Shaping a minibinder against Hcp

The surface of interest on Hcp, the needle protein of the bacterial type VI secretion system, consists of a long strand, a neighboring helix and the loops around them. It mixes hydrophobic side chains with polar and acidic ones.

The target sequence: MSSFLAKLELDGEIYTVLSCNYRFQKKTDSTSKPTGETSGGEITLSIESNGKTDFVDWILSEDRNKDGKIIFYRRDMMSKLYEIKFEKAYCINFNETFSSSGSSPMQIEFTLVARTLKFNNKSIYKKNWNLS

The starting binder, 85 residues long: DEIERLTRNLVVERARDGRPVFIARLRVARLRDGRQRILEPTMSISREAIRSLANPAEYKRLIRAYARLMRALQIDFLEERAAAQ

Predicted complex (target, then binder):
């Protein structure tokens, strides 16, 4: 059975993950590329905000990167089912909402791109920075 | 105390191709004594779109100012919820 509960560990904080989506793209260059990193593996997360966020500083800083992990738990919450570690991740999109009603009044959705992804410590994805 | 609710766009900045780079919006309640209470602040930022702007440093300062406002509103709301419990 798949886990319904996930947590994000970031900056010494633990966040409840409301949704997690990741994708890998094969890039095809038939024209000039924008100057910038070629990266695989985007992870988009929605989390409950706890008011202790510096995500704006993260997305606005040119060289700020962060390490962290996303832990998926079994439904009983007694043991880990799966984890994703990310290293040297940059925030590329950020959206913050606040509602005066509802069960999760403060939500953050963001997208990170990491240099290194480790899936359950046995699988590694690393960005090759020397492409030219 | 609320007599009406409004949606206000504080900032909408767009790249030349029309994509939004920074959006800040508020829903506000107008109170009987003339004050406005912020209800639902939202903020959206795209890093790649910011890099396409001619003067990104000025926009980063603006975005940080709105982020500080948003944090203050979040803290006030969380404290009010904790006090009500």

Structures and outcomes alike are computed: a model's judgment of the interface, not an experiment, settles each comparison. Each round mutates the best design so far, the incumbent. We begin with a binder that cannot be placed reliably on Hcp.

Round one puts E40F and M43R into the binder's third strand, and the design ranks lower. An acid becomes aromatic and a hydrophobic residue becomes charged, but without a trustworthy pose we cannot blame either.

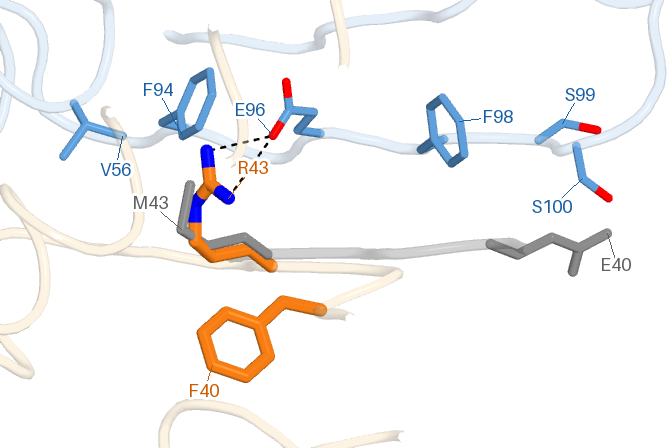
E40F and M43R near target Phe94, Glu96 and Phe98, with old side chains gray, new ones orange and target residues blue. The close-ups each come from a single predicted structure, whose polar contacts are dashed; the text follows the consensus of the predictions, so the two can differ.

Round two tries I45L on the same strand. Computed binding goes down. Leucine merely moves the side chain's branch point, and the placement remains too uncertain to explain the loss.

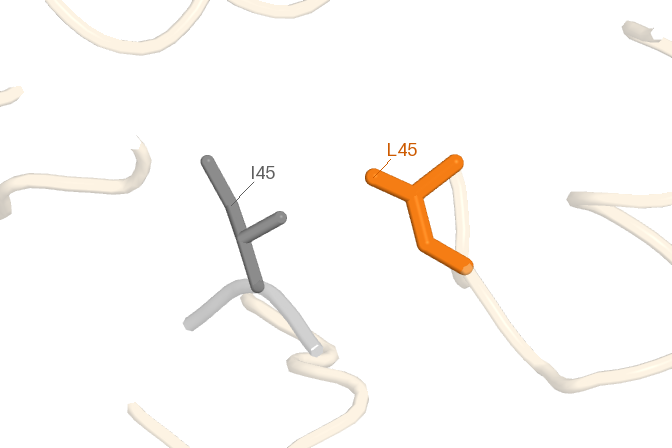
I45L, with the old binder laid onto the new pose.

With M43S, round three also ranks lower. A long hydrophobic side chain on the strand becomes small and polar, again with no dependable contacts to interpret.

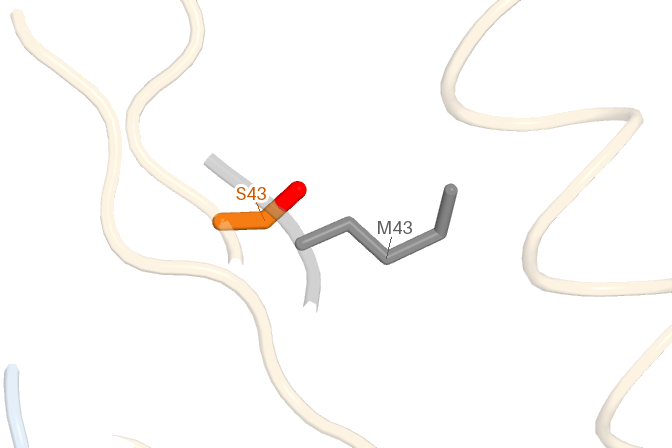
M43S, with the earlier binder superimposed on the new pose.

Round four makes R81V in the binder's second helix, and the ranking hardly moves. Removing this positive charge leaves the pose unresolved.

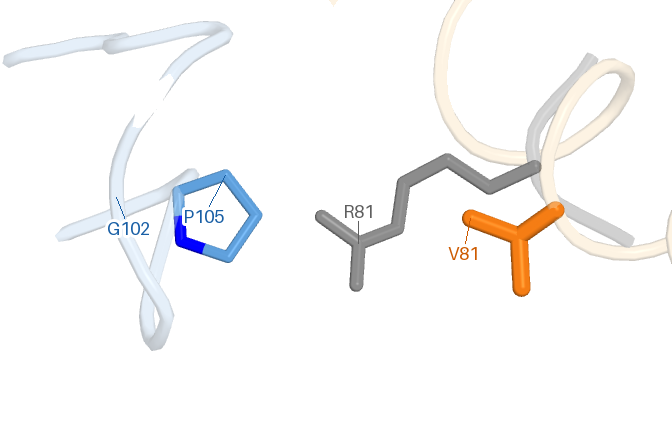
R81V beside target Gly102 and Pro105.

Q74L, in round five, leaves computed binding about level. Trading an amide for a hydrocarbon on that helix does not settle the binder either, so the starting design stays.

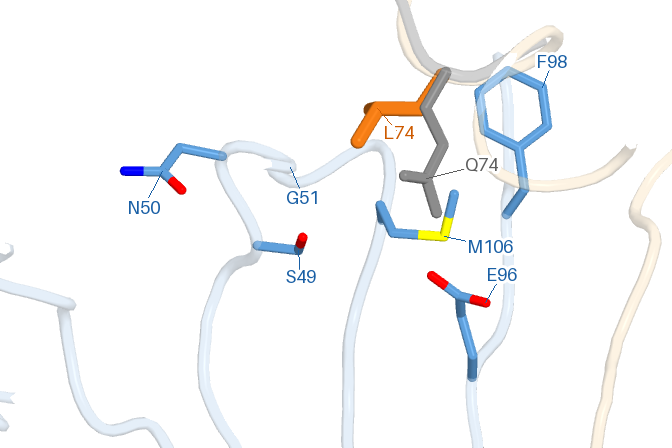
Q74L near target Ser49, Phe98 and Met106.

Round six makes P41A in the third strand, and computed binding goes up sharply. The binder now has a credible pose, in which Ala41 hydrogen bonds, backbone to backbone, with target Phe98. Proline lacks an amide hydrogen and restricts the chain's shape, so replacing it probably lets the two strands pair. This becomes the incumbent.

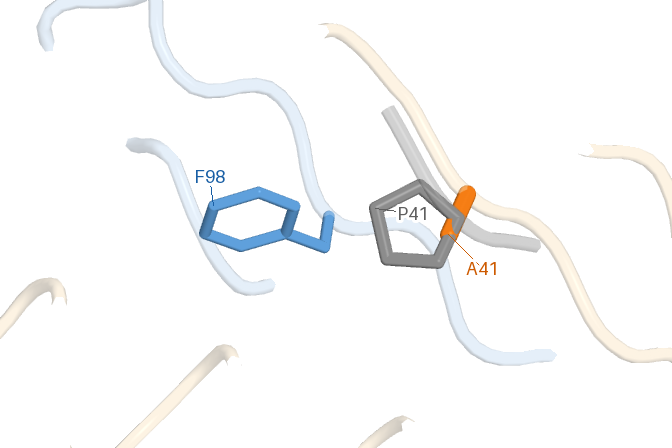
P41A next to target Phe98.

In round seven, Q74F ranks about the same. Binder Gln74 rests against target Met106, while phenylalanine also reaches target Asn50, Gly51 and Phe98. Touching more of the surface brings no clear benefit, and glutamine stays.

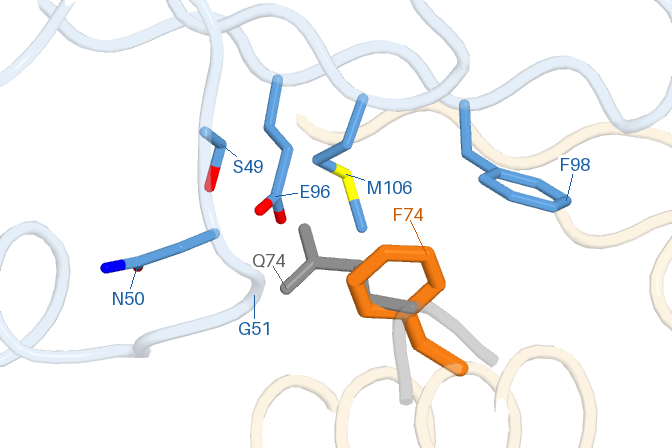
Q74F among target Asn50, Gly51, Phe98 and Met106.

Round eight brings I50F to the binder's first helix, and the design ranks higher. Isoleucine only grazes target Leu60, whereas the larger ring packs against it, plausibly covering that hydrophobic side chain better. Elsewhere, binder Arg47 gains a hydrogen bond to the backbone of target Ile59, although binder Lys60 loses its salt bridge to target Glu62. We carry I50F forward with P41A.

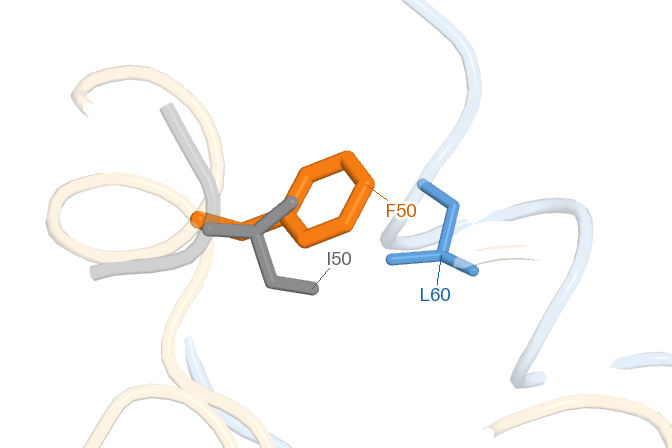
I50F beside target Leu60.

Round nine combines R47F in the first helix with L73M in the second. Computed binding goes far down. Phenylalanine keeps the packing against target Ile59 and Ile92, but cannot reproduce arginine's hydrogen bonds to the target backbone at Ile59, Ser61 and Glu62. Binder Met73, meanwhile, gives up leucine's contact with target Phe98. Either loss could be responsible.

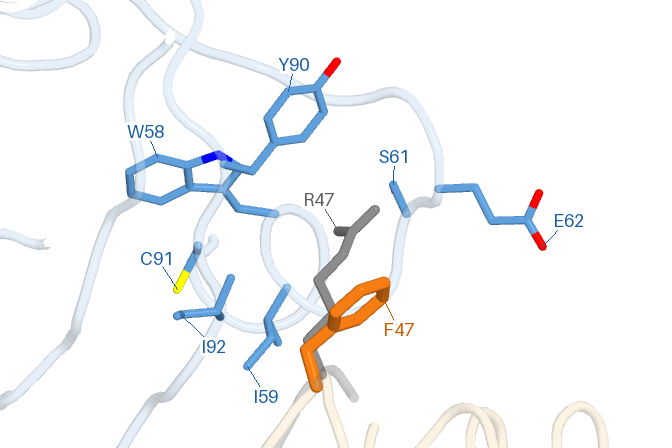
R47F near target Ile59, Ser61, Glu62 and Ile92.

M70R, on the second helix, ranks lower in round ten. Methionine lies against target Glu96, Thr97, Phe98 and Met106. Arginine makes a salt bridge with that glutamate and a hydrogen bond to target Ser49, but leaves Thr97 and Met106. The pose shifts, and binder Met43 and Ile45 lose packing on target Phe94 and Ile59, respectively. In this setting, the new polar contacts apparently fail to repay the disruption.

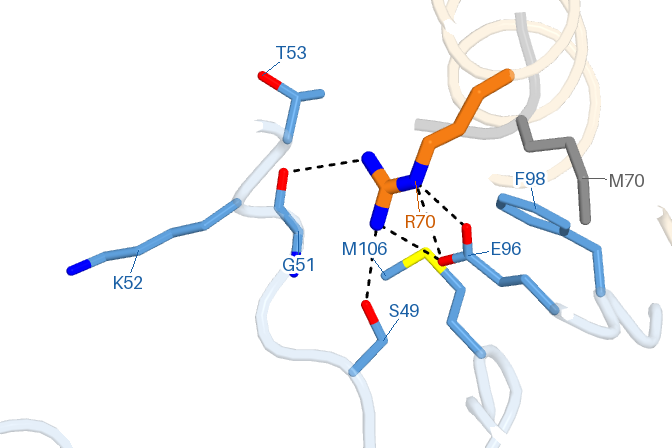
M70R among target Ser49, Glu96, Phe98 and Met106.

Round eleven tries Q74R, which ranks far lower. Glutamine hydrogen bonds to the backbone of target Ser49 in the incumbent. Arginine loses that bond and lies against target Phe98 and Met106, while binder Met70 loses some packing. A charge may be poorly suited to such hydrophobic neighbors.

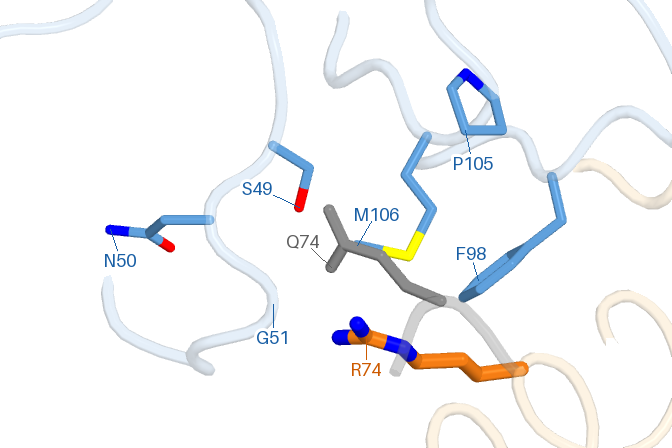
Q74R near target Ser49, Phe98 and Met106.

Q74L returns in round twelve, and computed binding drops steeply. Leucine cannot make glutamine's bond to target Ser49, and the whole binder loses its reliable placement. That bond alone is a doubtful explanation, since phenylalanine is tolerated in round seven. The level result in round five may simply reflect a design with no settled interface to lose.

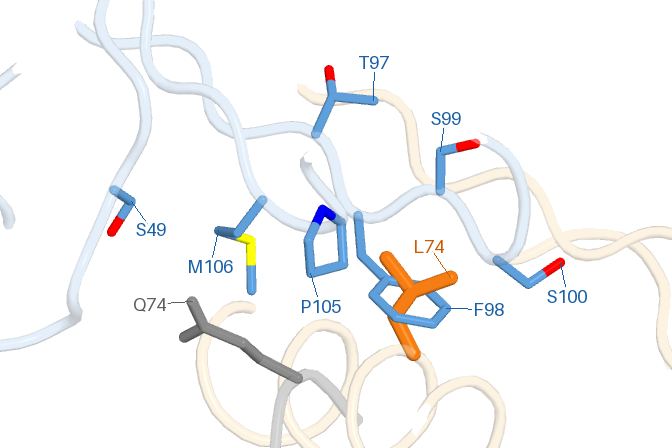
Q74L, with the variant laid onto the earlier pose, near target Ser49, Phe98 and Met106.

Round thirteen pairs S44N with I45W in the third strand, and the design ranks much lower. Binder Ser44 only brushes the target, but Ile45 packs against target Ile59 and Phe94 and pairs with the latter's backbone. After the mutations, no dependable pose remains. Tryptophan may be too bulky here, though we cannot separate its effect from asparagine's.

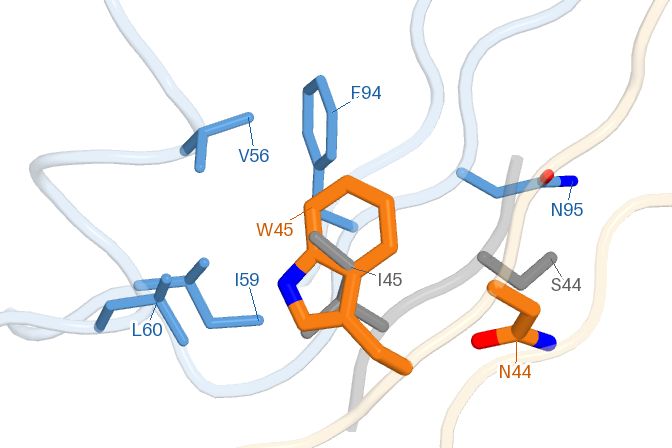
S44N and I45W near target Ile59, Phe94 and Asn95.

Round fourteen combines M70R with Q74M, and computed binding goes up. Binder Arg70 trades methionine's packing for a salt bridge with target Glu96. Binder Met74 gives up the bond to target Ser49 and lies across target Glu96, Phe98 and Met106. Because M70R alone ranks lower against the same incumbent, Q74M makes the difference when arginine is present, although it is untested alone. Perhaps the flexible methionine takes over the hydrophobic patch that position 70 vacates. Both mutations join the incumbent.

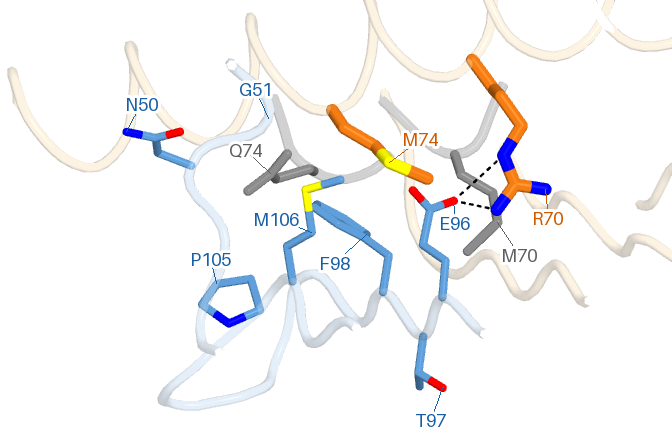
M70R and Q74M beside target Glu96, Phe98 and Met106.

In round fifteen, I38L on the third strand sends computed binding far down. Both isomers touch target Phe98, so the local contact does not explain it. Binder Leu78, however, loses its hold on target Pro105 and Met106, suggesting that a small change of shape is passed on to the second helix.

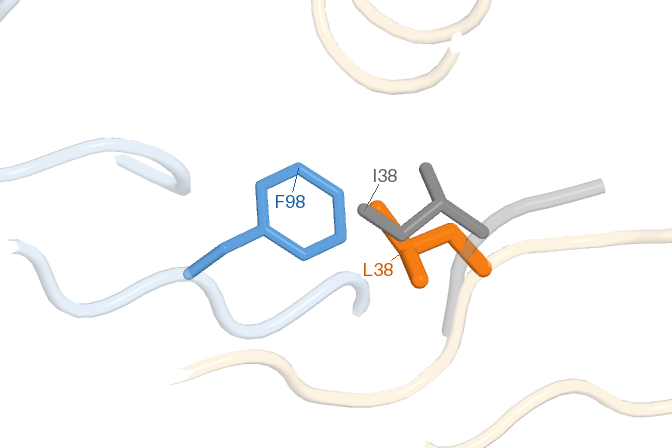
I38L next to target Phe98.

Round sixteen, I38T with R71A, ranks far below the incumbent. The smaller, polar threonine leaves target Phe98 and only skims Ser100. On the second helix, alanine cannot replace arginine's hydrogen bonds to the target backbone at Gly51 and Lys52, or its contact with target Asp54. Both changes may contribute.

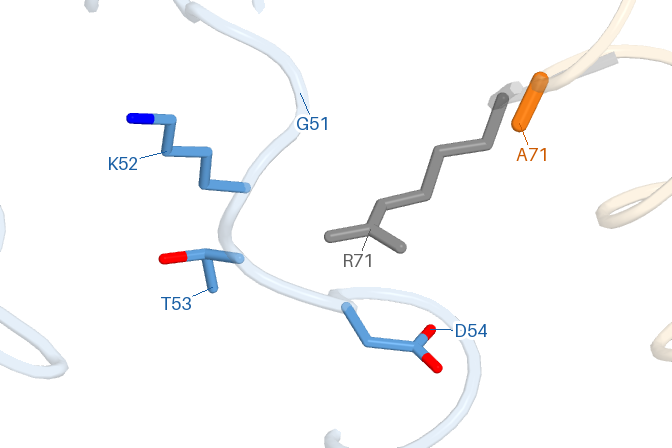
R71A near target Gly51, Lys52 and Asp54.

Round seventeen places R64W and R81S in the second helix. Computed binding goes down heavily. In the incumbent, Arg64 forms a salt bridge with target Asp57, leans on Leu60 and hydrogen bonds to Ser61. Binder Arg81 bonds to the target backbone at Gly102 and Ser103 and rests on Pro105. Neither replacement keeps a lasting contact, and the pose moves, so we cannot divide the cost between them.

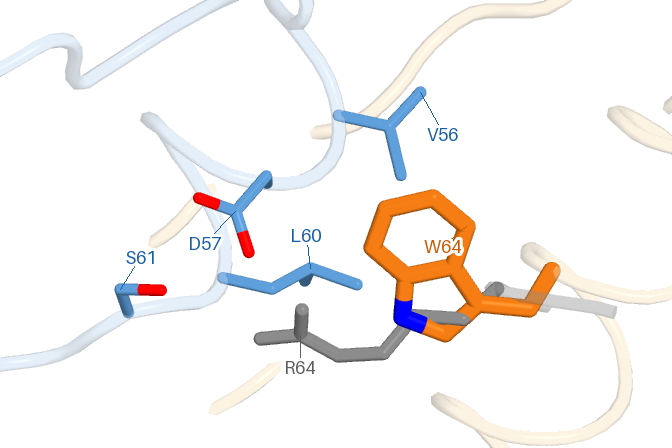
R64W near target Asp57, Leu60 and Ser61.

The best design is therefore the one from round fourteen, which carries P41A, I50F, M70R and Q74M. It ranks far higher than the start, and its interface is confidently predicted.

Its sequence: DEIERLTRNLVVERARDGRPVFIARLRVARLRDGRQRILEATMSISREAFRSLANPAEYKRLIRAYARLRRALMIDFLEERAAAQ

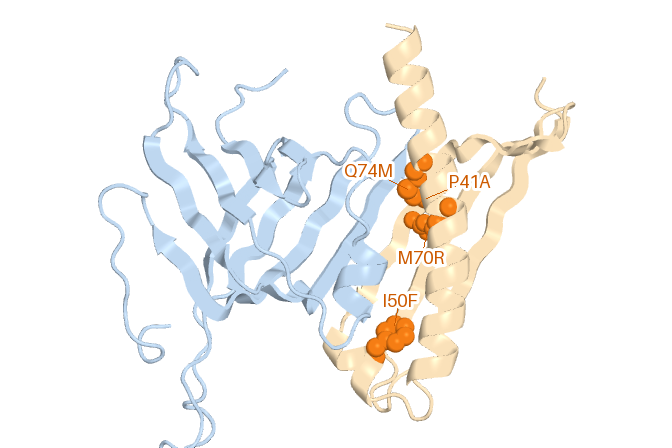
The final complex, with Hcp pale blue, the binder pale orange and the side chains changed by P41A, I50F, M70R and Q74M as orange spheres.

What does Hcp want from a binder? The predictions favor, first, a strand that pairs with its own: binder residues 39, 41, 43, 45 and 47 meet the target backbone at Ser100, Phe98, Glu96, Phe94 and Ile92. Alanine suits position 41, and isoleucine is preferred at 38 and 45.

They also favor hydrophobic cover beside that strand, with binder Phe50 on target Leu60, and binder Met74, Phe77 and Leu78 over the patch formed by target Phe98, Pro105 and Met106. Around this, the favored design keeps arginines at 47, 64, 71 and 81, long side chains able to reach backbone oxygens or acidic groups, although each is replaced only alongside another mutation. Binder Arg70, facing target Glu96, is favored only together with Met74.

The predictions argue against proline in the pairing strand, against stripping away those arginines, and against leucine or arginine at binder position 74 once the pose is established. They also caution against assuming that a swap as small as isoleucine to leucine is harmless.